Student: The target is a NUDIX domain-containing protein from Actinomycetes: MRRRIVRIATPTYTLGSVVLVMDEDRTRLLMLRQPPGRRWSLPAGLLNRREQPVEGGRRELAEETGIEADLAELVPADPCAVVHTSGRWVDNVFRLVRDPATTEITVDGHEVWDAAWHPVDDLPEMTRATAKLLAHYGLGPLAAGDPATEPPAAA

The starting nanobody, numbered sequentially, is: QVQLQESGGGLVQSGGSLRLSCAASRNISDFIIMGWYRQAPGNQRELVASITSDGSTKYVDSVKGRFTISRDIAENTVYLQMNSLNPEDTAVYYCKGYLQIGIRNVGYWGKGTQVTVSS

In silico complex, binder last:
Amino acid sequence: MRRRIVRIATPTYTLGSVVLVMDEDRTRLLMLRQPPGRRWSLPAGLLNRREQPVEGGRRELAEETGIEADLAELVPADPCAVVHTSGRWVDNVFRLVRDPATTEITVDGHEVWDAAWHPVDDLPEMTRATAKLLAHYGLGPLAAGDPATEPPAAA
Amino acid sequence: QVQLQESGGGLVQSGGSLRLSCAASRNISDFIIMGWYRQAPGNQRELVASITSDGSTKYVDSVKGRFTISRDIAENTVYLQMNSLNPEDTAVYYCKGYLQIGIRNVGYWGKGTQVTVSS
Repeated sequence: MRRRIVRIATPTYTLGSVVLVMDEDRTRLLMLRQPPGRRWSLPAGLLNRREQPVEGGRRELAEETGIEADLAELVPADPCAVVHTSGRWVDNVFRLVRDPATTEITVDGHEVWDAAWHPVDDLPEMTRATAKLLAHYGLGPLAAGDPATEPPAAA
Repeated sequence: QVQLQESGGGLVQSGGSLRLSCAASRNISDFIIMGWYRQAPGNQRELVASITSDGSTKYVDSVKGRFTISRDIAENTVYLQMNSLNPEDTAVYYCKGYLQIGIRNVGYWGKGTQVTVSS
């Protein structure tokens, strides 16, 4: 009885993973463009059943960009997760360091139309959901202050 | 859960017509975009036609004037009317829909329906 009542009344969330792929100095961010529009987003996707968030992040990154990463390279961001305000979605957020000059990117042309590195002080037009997520990390048009004019603090 | 089910395929003579249907398990107005793709043996899957949530349509050049994509929101169904068919239209036709989940568009495929145009 008690366990069943809690399940019925307790909110449920759809889980995903997002990967912030940046250079070591955090001056460039890898972004994706996918159908149907011209607005950009991030490497991301829903978790499969019984998949851990870091595994989902690695899988989606590889599928969408061709970038192969070890699980140890995917470091939880701070904050480690973002709850989206318009729905019941939670994205677990990871960081990955890659050098834009040496990182090969391959898109499938179907699910992802383009992937490219963008300077953090000149990010492209992005979906509203992406802008809201990036703001938690001091990036993009919705961040408090203007993070595009102030370099990130050294780790 | 999202499920898409195609129907209406079959064998038709050159110059004939078919109407494909794609029934969705949820309100089709929730999809950012829905579309029809096709794959002939030995080829990659290609977009044929698409319709956005606001009703805007797009077509690949090879089907313009012959194919019409449409939808019936009340029936949760997207249609592809195919006229003036020729043997080069022979393919498995797939329905696809995109939902925005979090920050990403997630694509869902149907299982496909065979269209065969005889000469």

Tutor: All structures and binding effects here are computed rather than measured.

Student: In the binder's CDR3, Ile103 packs against target Val18, Leu42, Ala44, Ala129, Thr130 and Leu133, while Asn105 hydrogen-bonds to Gln34 and Pro35's backbone. Is binding predicted to improve with isoleucine 103 to glycine and asparagine 105 to proline?

Tutor: No, it worsens, and no reliable pose emerges. Glycine gives up hydrophobic packing and proline cannot donate hydrogen bonds, so either could be responsible. The starting design remains our template.

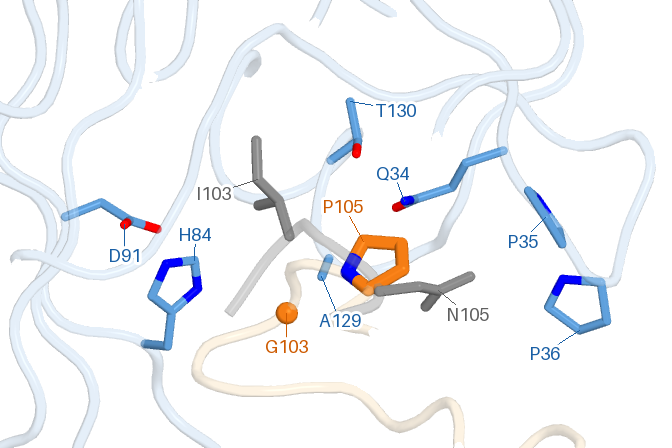
Isoleucine 103 to glycine and asparagine 105 to proline, overlaid on the template's pose near target Gln34, Pro35 and Ala129, with old side chains gray, new ones orange and target residues blue. Only one of the repeated predictions is pictured each time, with dashes for its possible hydrogen bonds; some don't hold up in repeat predictions, and the text doesn't count them.

Student: Also in CDR3, Ile101 rests on target Leu46 and Trp89, and Gly107 has no steady contact. Do isoleucine 101 to valine and glycine 107 to leucine reduce predicted stickiness?

Tutor: Yes, and the placement becomes uncertain. Valine has less reach, and leucine may restrict the loop. Neither is kept.

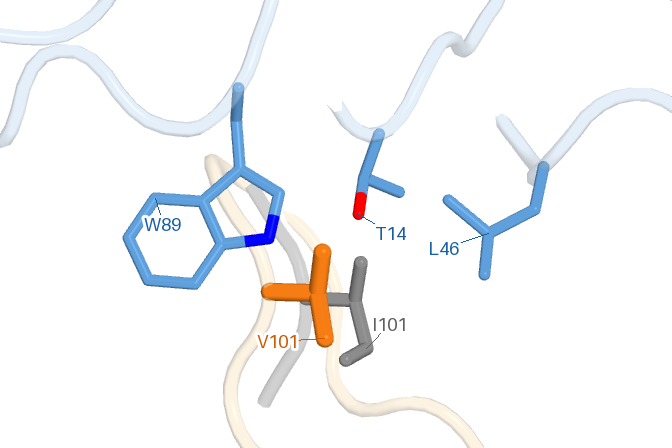
Isoleucine 101 to valine, near target Leu46 and Trp89.

Student: The binder's Gly102 grazes target His84, Trp89, Asp91 and Ala129. Would glycine 102 to aspartate, with isoleucine 103 to leucine in the hydrophobic patch, be a predicted upgrade?

Tutor: No, a downgrade, without a dependable pose. Aspartate might be repelled by Asp91, or leucine's different branching might fit poorly.

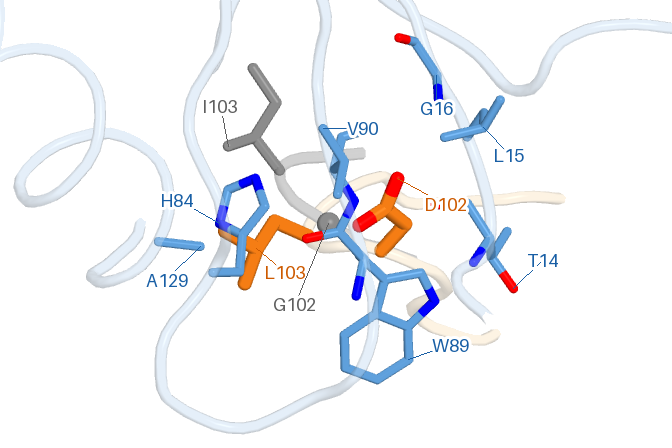
Glycine 102 to aspartate and isoleucine 103 to leucine, overlaid on the template's pose near target His84, Trp89 and Ala129.

Student: In CDR1, Ile32 leans on target Pro36. Is the candidate with isoleucine 32 to tryptophan and isoleucine 103 to tryptophan expected to bind better?

Tutor: No, worse, and it cannot be placed confidently. Tryptophan is hydrophobic too, but may be too bulky at either site.

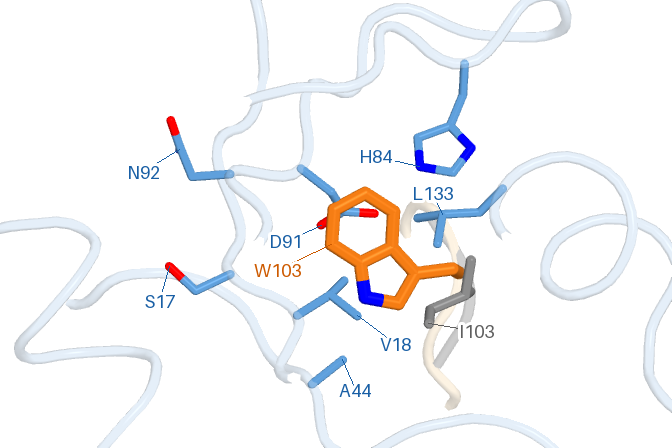
Isoleucine 103 to tryptophan, overlaid on the template's pose near target Val18, Ala44 and Leu133.

Student: Take glycine 102 to leucine, beside target Trp89, and asparagine 105 to aspartate, at the Gln34 to Pro36 loop. Is that less sticky in the predictions?

Tutor: Yes, again with no settled pose. Leucine may crowd the site, and aspartate lacks the amide that donates a hydrogen bond to Pro35's backbone.

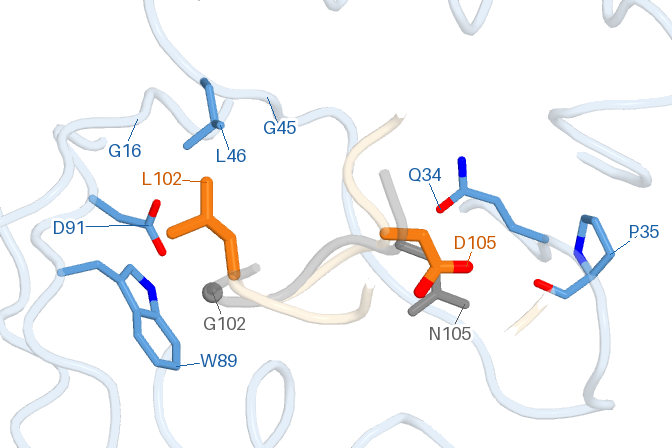
Glycine 102 to leucine and asparagine 105 to aspartate, near target Gln34, Pro35 and Trp89.

Student: CDR3's Arg104 forms a salt bridge with target Glu64 and hydrogen-bonds to Gln34 and Ala44's backbone. Suppose we make arginine 104 to phenylalanine, plus isoleucine 101 to valine against Leu46 and Trp89. A predicted upgrade?

Tutor: No, more of a wash, so the template stays. The pose shifts, Val101 retains only Trp89, and Phe104 lies on target Gly16, Val18, Ala44, Gly45 and Leu46. Ring packing may offset the lost polar bonds. Valine seems tolerable here, casting suspicion on Leu107 earlier.

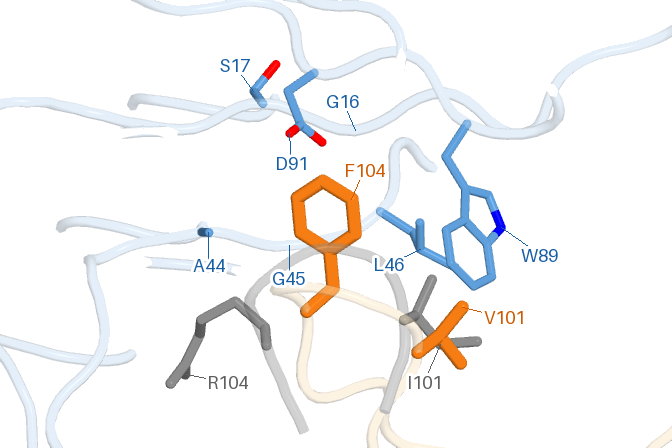
Arginine 104 to phenylalanine and isoleucine 101 to valine, near target Gly16, Ala44, Leu46 and Trp89.

Student: CDR1's Ile33 touches target Pro36. Does predicted binding improve with isoleucine 33 to leucine and arginine 104 to glycine, which removes that salt bridge?

Tutor: No, it is about the same, and neither is adopted. In a shifted pose, Leu33 meets target Pro35, the binder's Val106 reaches Leu46, and Gly104 only brushes Gln34 and Ala44. Arginine's bonds appear dispensable, perhaps because they barely repay the cost of shedding water.

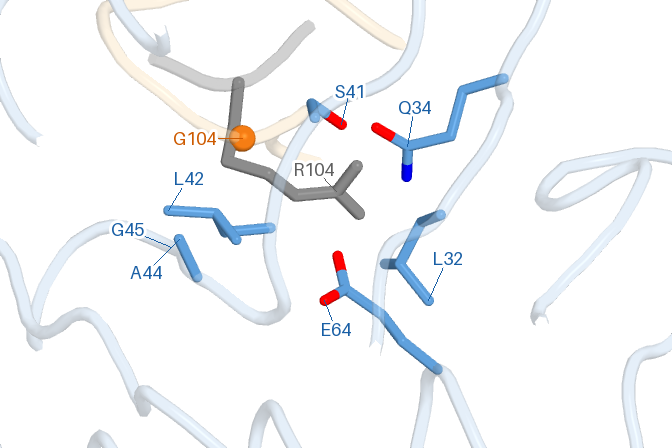
Arginine 104 to glycine, near target Gln34, Ala44 and Glu64.

Student: In the template, Val106 has no lasting contact and Gly102 skims the target. Do glycine 102 to glutamine and valine 106 to isoleucine lower the expected stickiness?

Tutor: Yes, and no trustworthy pose results. Adding one carbon at 106 is conservative, so I suspect the glutamine, though it is not isolated.

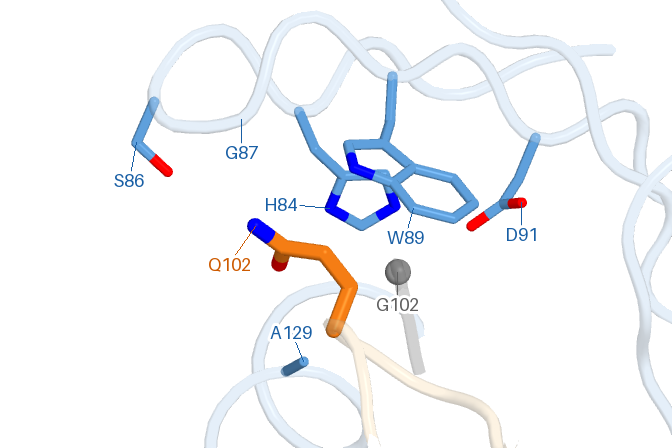
Glycine 102 to glutamine, near target His84, Trp89 and Asp91.

Student: Lys96, at the base of CDR3, forms a salt bridge with target Glu111. Would lysine 96 to tyrosine with glycine 102 to asparagine be an upgrade, as modelled?

Tutor: No, a downgrade, with the placement unresolved. Tyrosine cannot supply the charge. Also, every replacement of Gly102 has accompanied a loss, suggesting a need for glycine's small size or flexibility, though each came with another mutation.

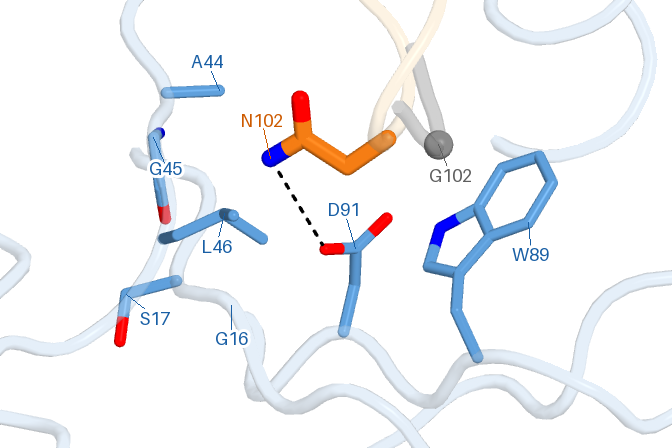
Glycine 102 to asparagine, near target Gly16, Trp89 and Asp91.

Student: Consider isoleucine 32 to valine, next to target Pro36, and arginine 104 to tyrosine, giving up the Glu64 bridge. Is that predicted to bind better?

Tutor: Yes, far better, and it becomes the template. The pose shifts, Val32 touches both Pro35 and Pro36, and the binder's Ile33 and Tyr37 reach target His110. Tyr104 covers the strand surface that phenylalanine did and also hydrogen-bonds to Asp91. A ring suits a surface left open by glycines and alanine, and the hydroxyl plausibly anchors it, although Val32 may share the credit.

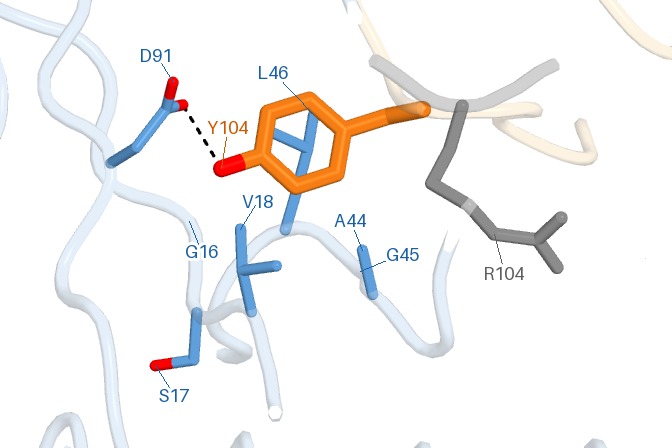
Arginine 104 to tyrosine, near target Gly16, Val18, Ala44, Leu46 and Asp91.

Student: In this template, CDR3's Tyr98 packs against and hydrogen-bonds to target Glu111, while Gln100 hardly touches Thr127. Do tyrosine 98 to leucine and glutamine 100 to asparagine make it less sticky, by prediction?

Tutor: No, stickier, and both carry forward. Leu98 still packs on Glu111, Asn100 has no steady partner, and Ile103 picks up target Leu133. Smaller side chains may let the loop settle, but the contacts do not clearly explain the gain.

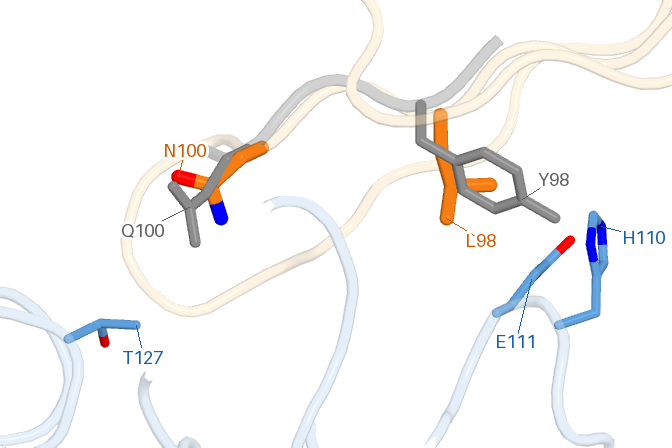
Tyrosine 98 to leucine and glutamine 100 to asparagine, near target Glu111 and Thr127.

Student: Lys96 still pairs with target Glu111, and Tyr104 lies on the strands, bonded to Asp91. Are lysine 96 to histidine and tyrosine 104 to lysine a predicted upgrade?

Tutor: No, a large downgrade, so both are dropped. The pose moves, and His96 has a hydrogen bond to Glu111 in place of the salt bridge. Lys104 forms salt bridges with target Glu60 and Glu64 but abandons Gly16, Val18, Leu46, Trp89 and Asp91. Those charge pairs probably cannot replace the ring's fit, though histidine may cost something too.

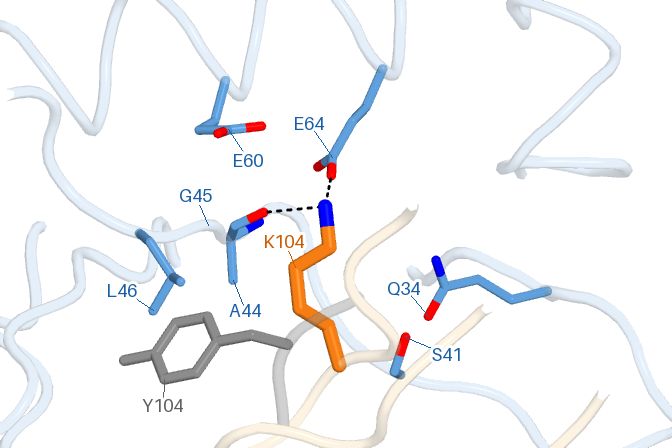
Tyrosine 104 to lysine, near target Ala44, Glu60 and Glu64.

Student: The binder's Ile33 now touches target Pro35 and His110, and Leu98 touches Glu111. Does modelled binding improve with isoleucine 33 to tyrosine and leucine 98 to isoleucine?

Tutor: Yes, and this is the new template. Tyr33 keeps both partners and adds Glu111, while Ile98 keeps Glu111, though Ile103 loses Leu42. The broader ring may bridge the two target loops better, but its effect is not separated from isoleucine's.

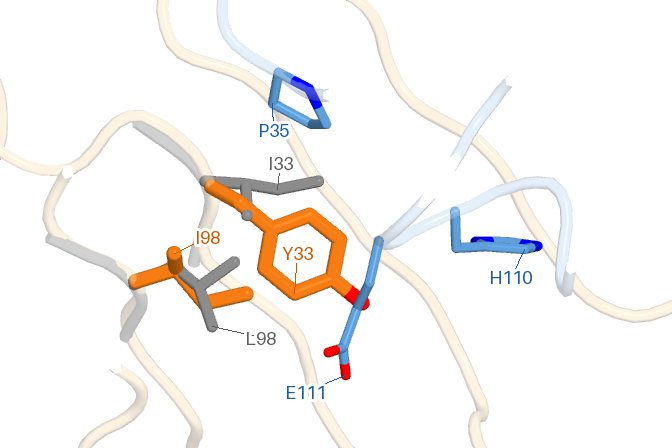
Isoleucine 33 to tyrosine and leucine 98 to isoleucine, near target Pro35, His110 and Glu111.

Student: Here Val106 rests on target Leu46, and Gly107 has no stable contact. With valine 106 to leucine and glycine 107 to serine, does predicted stickiness fall?

Tutor: Yes, so the template stands. Leu106 still meets Leu46 and Ser107 finds no partner, while the binder's Asn105 loses its hydrogen bond to Pro35's backbone. The mutations may disturb the loop's shape, which would also fit the earlier loss with Leu107.

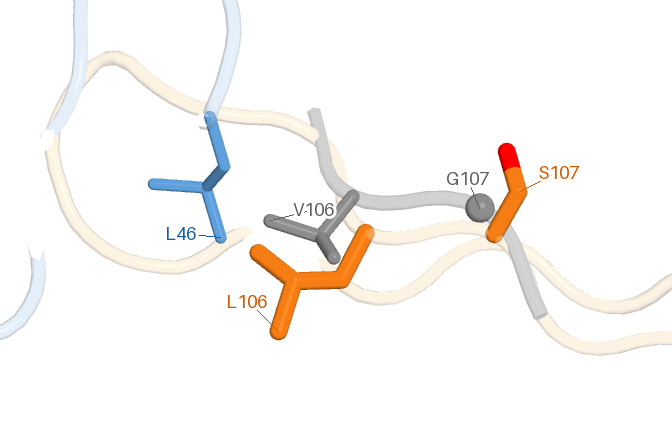
Valine 106 to leucine and glycine 107 to serine, near target Leu46.

Student: Ile101 packs on target Trp89, and Asn105 touches Gln34 while bonding to Pro35. Would isoleucine 101 to leucine and asparagine 105 to phenylalanine be an expected upgrade?

Tutor: No, a downgrade, and neither is retained. Leu101 keeps Trp89 and Phe105 keeps Gln34, but the hydrogen bond disappears and Ile103 trades target Val18 for His84. Like proline and aspartate, phenylalanine has no side-chain donor, a plausible common cause.

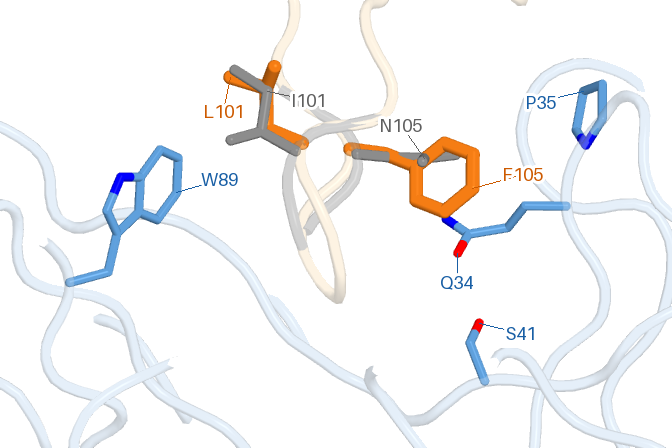
Asparagine 105 to phenylalanine and isoleucine 101 to leucine, near target Gln34, Pro35 and Trp89.

Student: Ile103 sits against target Val18 and Ala129. Is binding predicted to be better with isoleucine 103 to valine, alongside isoleucine 101 to leucine at Trp89?

Tutor: No, worse. Leu101 stays on Trp89, while Val103 touches Ala129 and Leu133 but loses Val18. Valine may be too short to span from helix to strand, though Leu101 appears in both of these weaker candidates and could contribute.

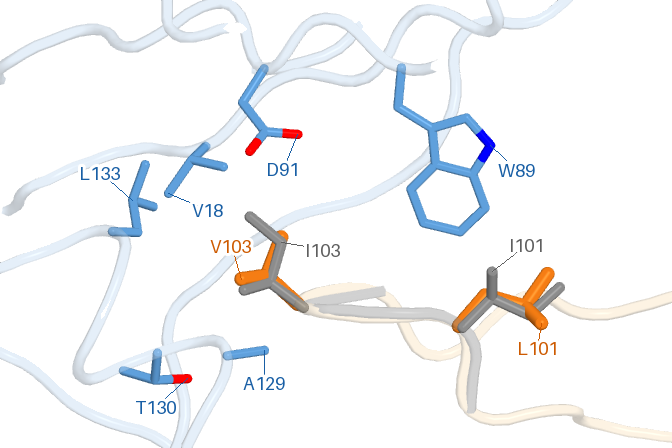
Isoleucine 103 to valine and isoleucine 101 to leucine, near target Val18, Trp89, Ala129 and Leu133.

Student: Which design comes out best overall?

Tutor: The template carrying Val32, Tyr33, Ile98, Asn100 and Tyr104. It has a confidently modelled interface and is predicted to bind far better than the start: QVQLQESGGGLVQSGGSLRLSCAASRNISDFVYMGWYRQAPGNQRELVASITSDGSTKYVDSVKGRFTISRDIAENTVYLQMNSLNPEDTAVYYCKGILNIGIYNVGYWGKGTQVTVSS

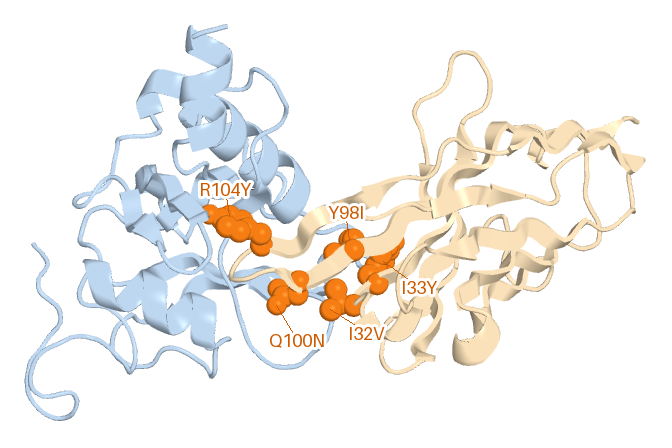
The final complex, with the target pale blue, the binder pale orange and side chains that differ from the start as orange spheres.

Student: What does this target want from a binder?

Tutor: The predictions favor a CDR3 fitted to the target's strands: tyrosine at 104 covering the Gly16, Val18 and Ala44 to Leu46 surface and bonding to Asp91, Ile103 spanning Val18 and Ala129, Ile101 on Trp89, and Val106 on Leu46.

At the target's loops, they favor Asn105 as a donor to Pro35's backbone, compact Val32 against Pro35 and Pro36, aromatic Tyr33 reaching Pro35, His110 and Glu111, and positive Lys96 with aliphatic Ile98 at Glu111. The binder's Tyr37, Leu47, Ser50 and Lys58 also hold the Gly109 to Glu111 loop.

They argue against replacing Gly102 or Gly107, reshaping Ile103, removing the donor at 105 or the charge at 96, and exchanging Tyr104 for a positive residue. Since all mutations came in pairs, each individual preference remains an inference.